Designing a helical binder for an ESX-1 secretion-associated protein

The site on this ESX-1 secretion-associated protein from Pseudonocardiaceae is a long, mostly helical surface where leucines and aromatic rings lie among charged side chains. The chemical problem is to cover the oily parts without crowding them or burying an unpaired charge. Every structure here, and every gain, loss or tie, is a computed estimate rather than a measurement.

Target sequence: MAPTKIHMAPARTDQAGADLAALVEQAQKTTAALFGSTDIAAAGNSGWLSATALTTCGQKWHDHLKSLENTTSALAWSVRKAARLYNTADQEAQRRLQEVLENMTRQ

Starting binder, 73 residues: MSKFEEFKKIIKKIAKAVKSTFEKVMGVDDDVEKAFKEFEKAEDDEDELFDATEKFLEKILKKIKKALKEEEQ

The two are predicted to dock like this:
Amino acid sequence: MAPTKIHMAPARTDQAGADLAALVEQAQKTTAALFGSTDIAAAGNSGWLSATALTTCGQKWHDHLKSLENTTSALAWSVRKAARLYNTADQEAQRRLQEVLENMTRQ
Amino acid sequence: MSKFEEFKKIIKKIAKAVKSTFEKVMGVDDDVEKAFKEFEKAEDDEDELFDATEKFLEKILKKIKKALKEEEQ
């Protein structure tokens, strides 16, 4: 069991950022596929209350999904930047922990 | 699968991944847990789902940006 709770493992943090970025990339591909084939197929069984309203609704959702995906990509980048900063802090924390343990075992 | 169900699937996948990423980086946070439960409550309403997702993502982003800003100072 780890003796401290400073458990920002930089490699795990970087990998988490990389995994999130990969997931967002897949979501972007799925989003493009959903809207790349047009909204015509969506109208086939639902009837034509308004083709323009259906197309406008689809475009608003496409724009919202792209916005969420871009924000999440920026978040993944921020997590990876934090991993670099935490790597520096983690090395310092490891030094301080070792000093504390040495002091505790001495006198 | 309807187009709305596909949108919901993408949004849920993003929200779950963001929560999981936050927990790996910052640990479990009660405020984030509450925000995620509020997101889950909004699942059935198209307009509410998007707003709830934005609120959840913004909360996570603010917490990470605050931590990142403190490291850069």
């Amino acid at each position: 069991m780890a003796p401290t709770k400073i458990h920002m493992a930089p490699a795990r943090t970087d990998q988490a950022g990389a995994d999130l970025a990969a997931l967002v990339e897949q979501a972007q591909k799925t989003t493009a596929a959903l809207f790349g084939s047009t909204d015509i197929a969506a109208a086939g069984n639902s009837g034509w209350l308004s083709a323009t309203a259906l197309t406008t609704c689809g475009q608003k959702w496409h724009d919202h999904l792209k916005s969420l995906e871009n924000t999440t990509s920026a978040l993944a980048w921020s997590v990876r930047k934090a991993a670099r900063l935490y790597n520096t802090a983690d090395q310092e924390a490891q030094r301080r922990l070792q000093e504390v343990l040495e002091n505790m075992t001495r006198q | 699968m309807s187009k709305f169900e596909e949108f919901k699937k993408i949004i849920k996948k993003i929200a779950k991944a963001v929560k999981s990423t936050f927990e790996k980086v910052m640990g479990v946070d009660d405020d984030v847990e509450k925000a995620f439960k509020e997101f889950e409550k909004a699942e059935d309403d198209e307009d509410e789902l998007f707003d709830a997702t934005e609120k959840f993502l913004e909360k996570i982003l603010k917490k990470i940006k605050k931590a990142l800003k403190e490291e850069e100072q």

Each design is compared with the parent sequence, the best so far, and its edits are kept only where stated. Edited residues belong to the binder, and the residues they touch to the target.

Problem 1. The edits are glutamate 6 to arginine, isoleucine 10 to valine, lysine 13 to arginine and isoleucine 14 to methionine. Glu6 touches Leu34, Ile10 meets Thr30 and Leu65, Lys13 grazes Leu23, and Ile14 meets Thr72. How does the design compare?

Solution. It scores about level with the parent sequence. Its placement on the target is uncertain, so contacts cannot explain the tie.

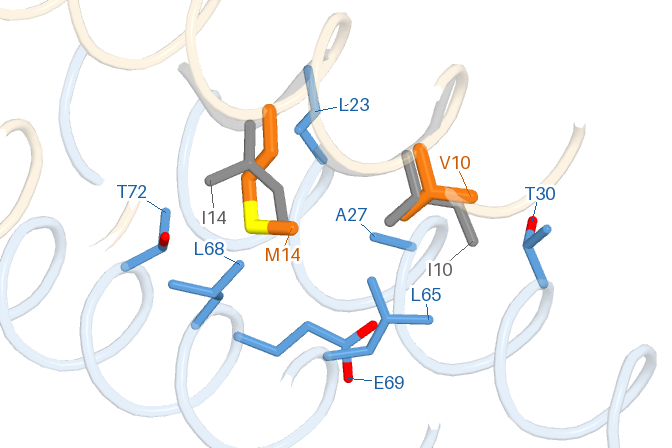
Isoleucine 10 to valine and isoleucine 14 to methionine near target Thr30, Leu65 and Thr72, with old side chains gray, new ones orange and target residues blue. Throughout, dashed lines are the polar contacts of just the one model drawn; the text follows the consensus of the predictions, so the two can differ.

Problem 2. Val25 rests on Thr13, while Glu71 brushes Tyr86 and Ala89. What follows from valine 25 to alanine with glutamate 71 to leucine?

Solution. Predicted binding is much stronger, and this becomes the parent sequence. Ala25 still touches Thr13, and Leu71 settles among Ala82, Leu85, Tyr86 and Leu97. That oily patch probably suits leucine better than a carboxylate, though either edit may contribute.

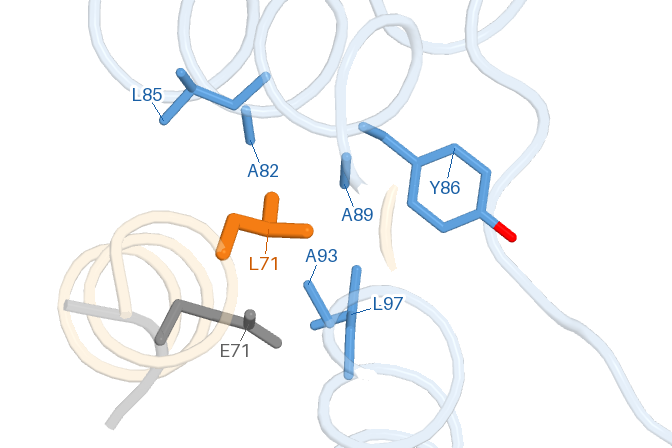
Glutamate 71 to leucine, with target Ala82, Leu85, Tyr86 and Leu97.

Problem 3. Lys13 grazes Leu23, Phe22 and Asp29 touch Met104, and Lys24 meets Ala16 and has a backbone hydrogen bond with Arg12. What happens with lysine 13 to phenylalanine, phenylalanine 22 to isoleucine, lysine 24 to glycine and aspartate 29 to asparagine?

Solution. Predicted affinity decreases sharply, and no dependable structure emerges. Glycine may loosen the helix, but its effect is not isolated.

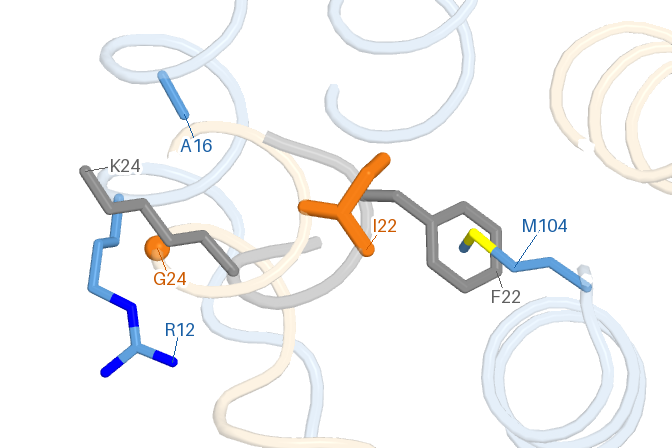
Lysine 24 to glycine and phenylalanine 22 to isoleucine, with target Arg12, Ala16 and Met104.

Problem 4. Val28 skims Ile6 and Thr105, Glu46 touches Trp61, Glu58 skims Thr71, and Leu71 occupies its patch. What comes of valine 28 to alanine, glutamate 46 to isoleucine, glutamate 58 to aspartate and leucine 71 to lysine?

Solution. The design scores far below the parent sequence and sits differently. Ala28 reaches Tyr86, and Ile46 meets His64, Leu65 and Leu68, but Asp58 and Lys71 hold no lasting contact. Putting a charge at the oily patch is one plausible cause.

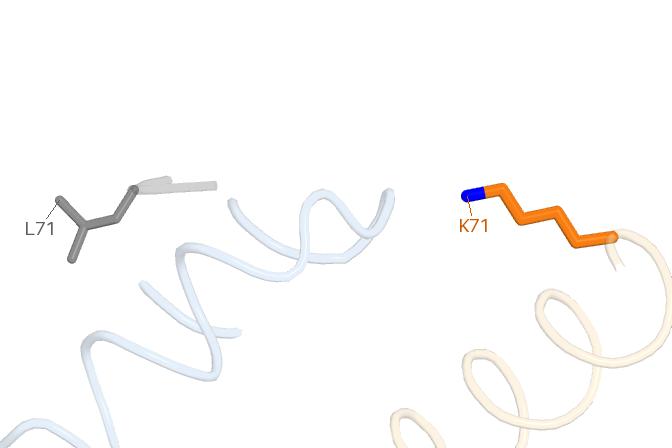
Leucine 71 to lysine, with the old binder overlaid on the new pose and no target residue near enough to draw.

Problem 5. Phe4 and Glu46 touch Trp61, Ile60 touches Leu75, and Ile64 spans Leu75, Ser78 and Val79. How do phenylalanine 4 to aspartate, glutamate 46 to aspartate, isoleucine 60 to histidine and isoleucine 64 to valine fare?

Solution. The modelled interaction gets much weaker, with no reliable placement. Several nonpolar side chains turn polar or shrink together, which probably leaves oily target surface poorly covered.

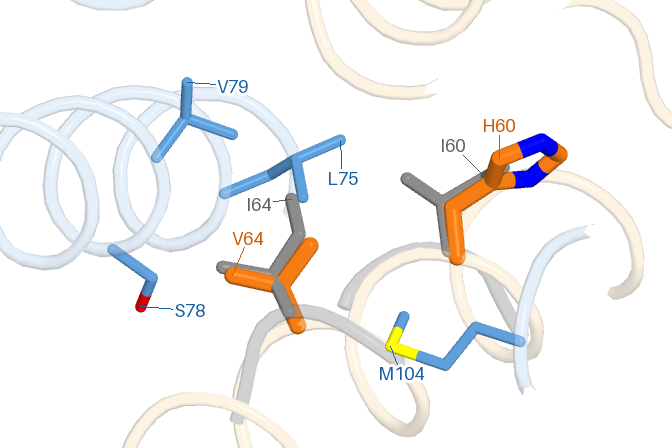
Isoleucine 64 to valine and isoleucine 60 to histidine, with target Leu75, Ser78 and Val79.

Problem 6. Thr21 lies against Ala16, Leu20 and Val79, and Asp29 against Met104. What is the effect of threonine 21 to tyrosine with aspartate 29 to phenylalanine?

Solution. The design is far inferior by the score. Phe29 reaches Leu101, Met104 and Thr105, while Tyr21 trades Val79 for Asp19. The tyrosine may be too bulky for the space between target helices.

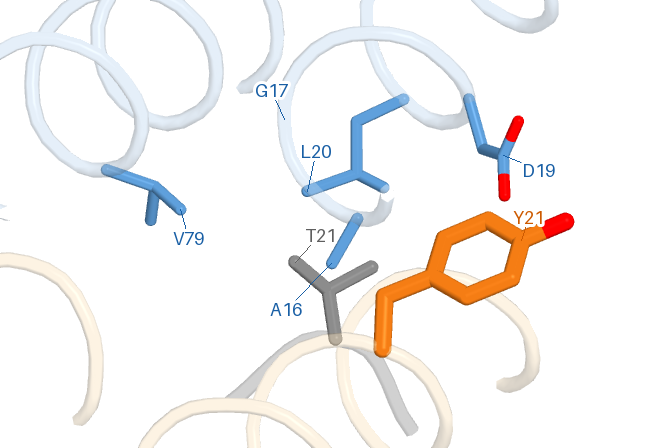
Threonine 21 to tyrosine, with target Ala16, Asp19, Leu20 and Val79.

Problem 7. Ile14 touches Thr72, Phe22 touches Met104, Glu54 grazes Leu68, and Phe50 covers Trp61, His64, Leu65 and Leu68. What results from isoleucine 14 to arginine, phenylalanine 22 to tyrosine, phenylalanine 50 to leucine and glutamate 54 to phenylalanine?

Solution. Predicted binding is far weaker, and the complex is too uncertain to read. Burying arginine or losing the broad Phe50 ring could each be costly.

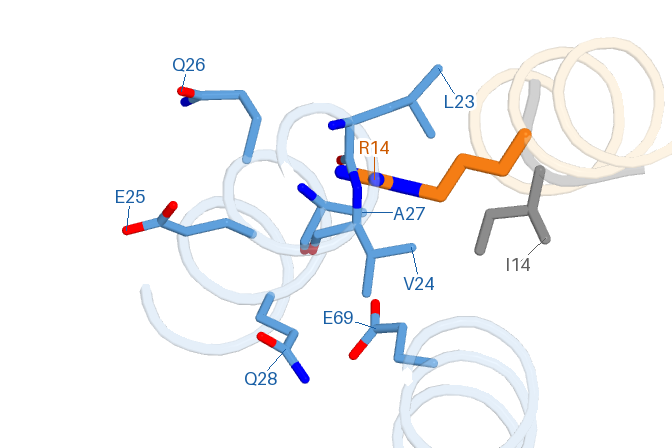
Isoleucine 14 to arginine, overlaid on the earlier pose, with target Leu23, Ala27 and Glu69.

Problem 8. Phe7 contacts Leu34, Phe35, Trp61 and Leu65, and Ile60 contacts Leu75. Glu54 and Glu58 only skim Leu68 and Thr71, respectively. What about phenylalanine 7 to methionine, glutamate 54 to aspartate, glutamate 58 to lysine and isoleucine 60 to valine?

Solution. Predicted affinity increases, and these edits join the parent sequence. Met7 keeps Phe35, Trp61 and Leu65, Val60 keeps Leu75, Asp54 grazes His64, and Lys58 has no steady partner. Binder Lys8 and Ile11 now reach Trp61, so flexible methionine may let the helix settle closer, though the credit cannot be divided.

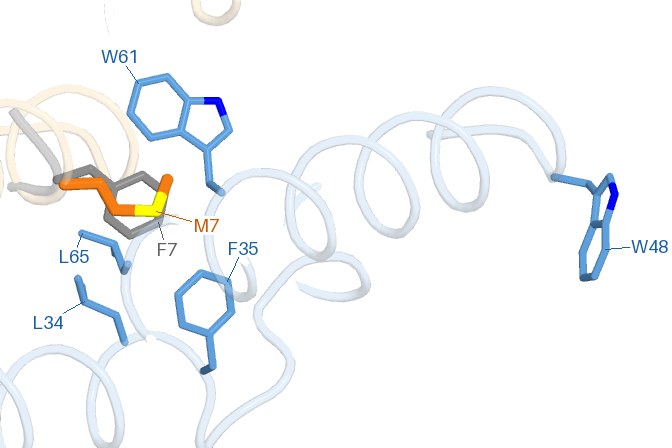
Phenylalanine 7 to methionine, with target Leu34, Phe35, Trp61 and Leu65.

Problem 9. Lys24 lies along Arg12 and Ala16, and Val60 meets Leu75. How does the design respond to lysine 24 to serine with valine 60 to methionine?

Solution. The modelled interaction gets weaker. Both new side chains make only glancing contact, and binder Lys8 and Ile11 leave Trp61. Serine may be too short to cover its site, and methionine may fit less snugly than valine.

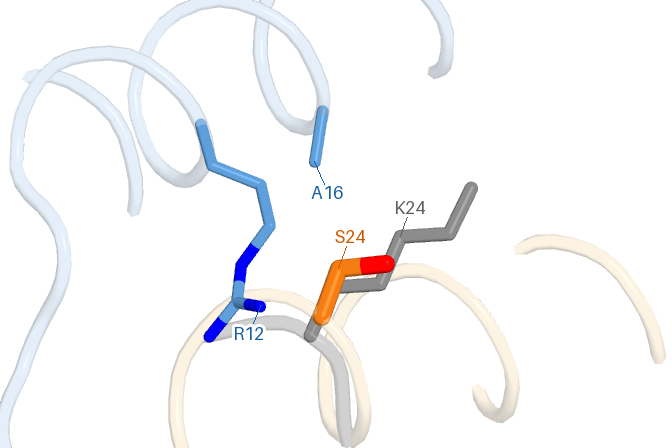
Lysine 24 to serine, with target Arg12 and Ala16.

Problem 10. Ala25 touches Thr13, and the binder's Leu68 touches Lys81 and Ala82. Where do alanine 25 to valine and leucine 68 to valine leave the design?

Solution. It scores below the parent sequence. Both valines keep those partners, but the binder shifts and loses some contact with Trp61. Extra bulk at position 25 or shorter reach at 68 could be responsible.

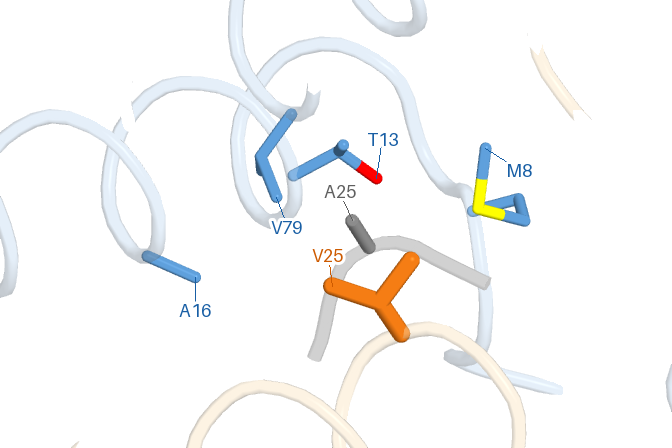
Alanine 25 to valine, with target Met8, Thr13, Ala16 and Val79.

Problem 11. Phe4 touches Cys57 and Trp61, Lys24 meets Arg12 and Ala16, and Ala67 brushes Leu97. Glu46 forms a salt bridge with Lys60 and a hydrogen bond with Trp61. What follows from phenylalanine 4 to aspartate, lysine 24 to isoleucine, glutamate 46 to aspartate and alanine 67 to aspartate?

Solution. Predicted binding is weaker. Ile24 keeps both partners, but Asp4 and Asp67 find none. Asp46 touches Trp61 without either polar bond, probably because it is too short.

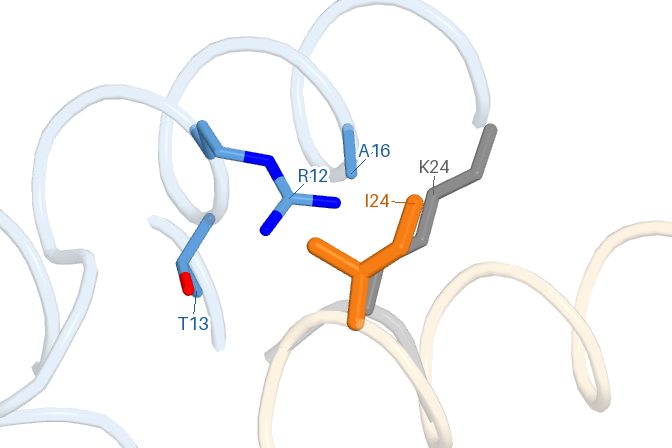
Lysine 24 to isoleucine, with target Arg12, Thr13 and Ala16.

Problem 12. Ala25 sits on Thr13, and Leu57 on Leu68 and Thr71. What do alanine 25 to leucine and leucine 57 to histidine do?

Solution. Predicted affinity decreases greatly. Leu25 meets Val79 instead of Thr13, and His57 retains only Leu68. Position 25 again appears to favor a small residue, although polar histidine may also suit its oily neighbor poorly.

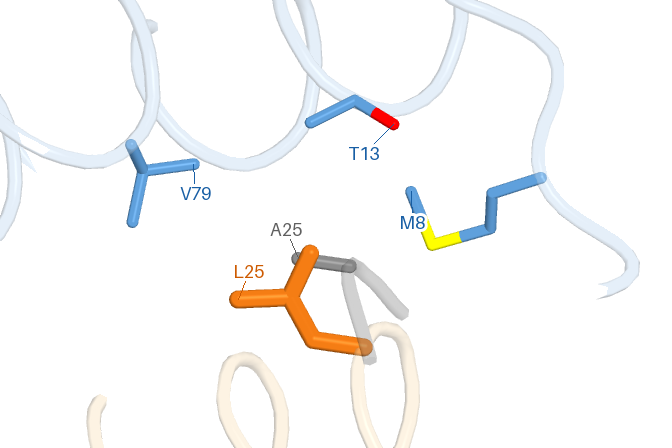
Alanine 25 to leucine, with target Met8, Thr13 and Val79.

Problem 13. Leu61 touches Leu75, while Glu72 meets Leu85 and forms a salt bridge with Lys81. How do leucine 61 to methionine and glutamate 72 to valine compare?

Solution. By the score, the design is far inferior. Met61 adds Ala74, but Val72 only skims Leu85 and cannot pair with Lys81. The lost bridge may matter, as may reduced contact with distant Trp61.

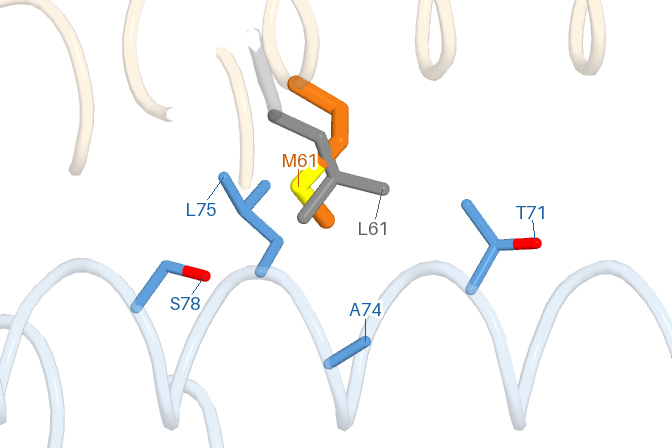
Leucine 61 to methionine, with target Thr71, Ala74, Leu75 and Ser78.

Problem 14. Ile10 meets Thr30 and Leu65, and Leu71 meets Ala82, Leu85, Tyr86 and Leu97. What happens with isoleucine 10 to phenylalanine and leucine 71 to lysine?

Solution. The modelled interaction gets far weaker, and its geometry is uncertain. Lysine 71 again accompanies a large loss, suggesting that the patch disfavors charge, though phenylalanine could also crowd its site.

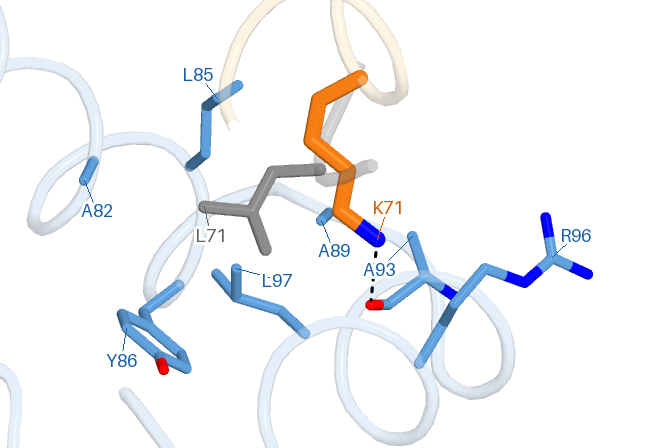
Leucine 71 to lysine, with target Ala82, Leu85, Tyr86 and Leu97.

Problem 15. Glu46 bonds with Lys60 and Trp61, while Glu70 touches Val100 and holds Arg96 by a salt bridge and a backbone hydrogen bond. What comes of glutamate 46 to proline with glutamate 70 to aspartate?

Solution. The design scores far below the parent sequence. Pro46 merely rests on Trp61, and Asp70 has no lasting contact. Both sites probably benefit from glutamate's charge and reach together.

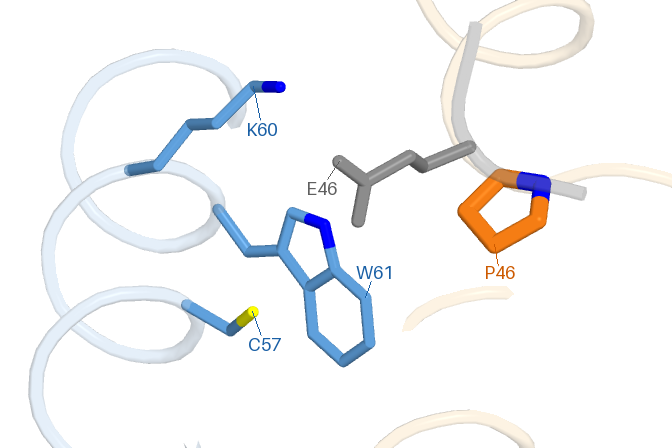
Glutamate 46 to proline, with target Cys57, Lys60 and Trp61.

Problem 16. Ile10 touches Thr30 and Leu65, and Met26 touches Leu101 and Met104. What results from isoleucine 10 to leucine with methionine 26 to leucine?

Solution. Predicted binding is stronger, making this the parent sequence. Both leucines keep the old partners, and Leu10 adds Ala27. Leucine's different branching may fit better at position 10, though neither edit is tested alone.

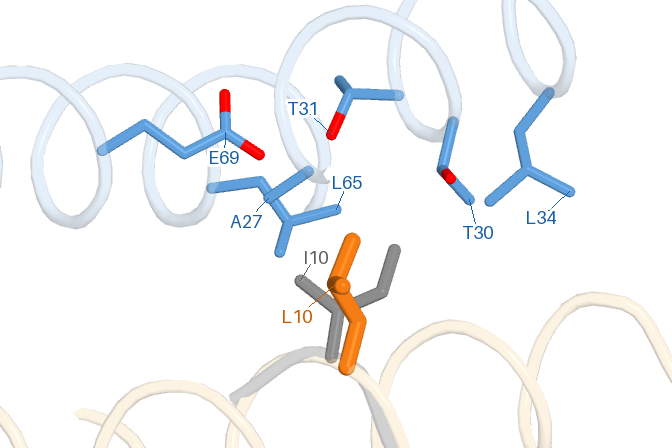
Isoleucine 10 to leucine, with target Ala27, Thr30 and Leu65.

Problem 17. Ile64 spans Leu75, Ser78 and Val79, and Ala67 grazes Leu97. What is the effect of isoleucine 64 to tryptophan with alanine 67 to isoleucine?

Solution. Predicted affinity is essentially unchanged. Trp64 meets Thr13, Leu75, Val79 and Ala82, and Ile67 meets Leu97, Leu101 and Met104. However, binder Val18 leaves Leu20, and binder Phe22 and Asp29 leave Met104, so gains and losses may cancel.

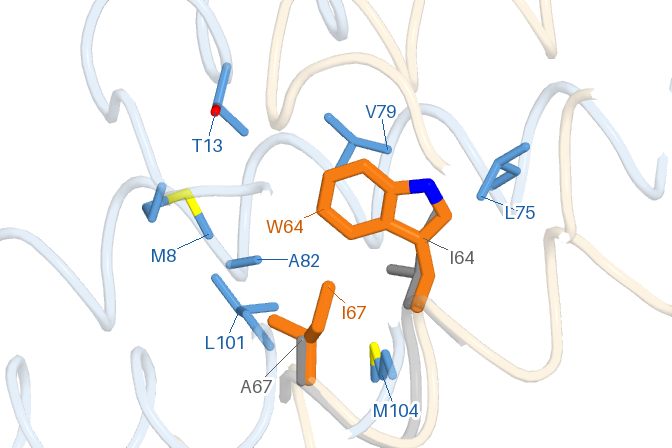
Isoleucine 64 to tryptophan and alanine 67 to isoleucine, with target Thr13, Val79, Leu101 and Met104.

The best design is that of Problem 16, which also carries the edits of Problems 2 and 8. It scores far above the start, and its interface is modelled with confidence.

Final sequence: MSKFEEMKKLIKKIAKAVKSTFEKALGVDDDVEKAFKEFEKAEDDEDELFDATDKFLKKVLKKIKKALKELEQ

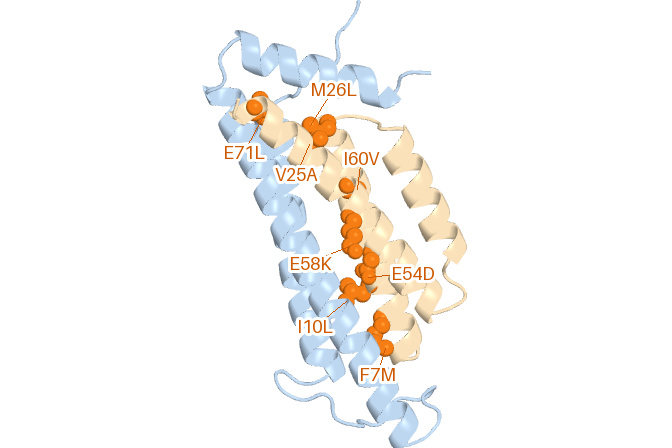
The whole final complex, with the target pale blue, the binder pale orange and side chains that differ from the start as orange spheres.

The predictions favor a continuous nonpolar face, although grouped edits leave each position's share uncertain. Binder Phe4, Met7, Ile11 and Phe50 surround target Trp61, and binder Leu10 reaches target Ala27 and Leu65. Aliphatic residues at binder positions 57, 60, 61 and 64 cover target Leu68 and Leu75. Binder Leu26 meets target Leu101 and Met104, and binder Leu71 fills the patch around target Tyr86.

The predictions also favor a small alanine at binder position 25, a compact residue at 21, and glutamates at 46, 70 and 72 that reach target Lys60, Arg96 and Lys81. They argue against shortening those glutamates, placing charge on the oily face, or adding bulk that gains contacts in one place only to lose them in another.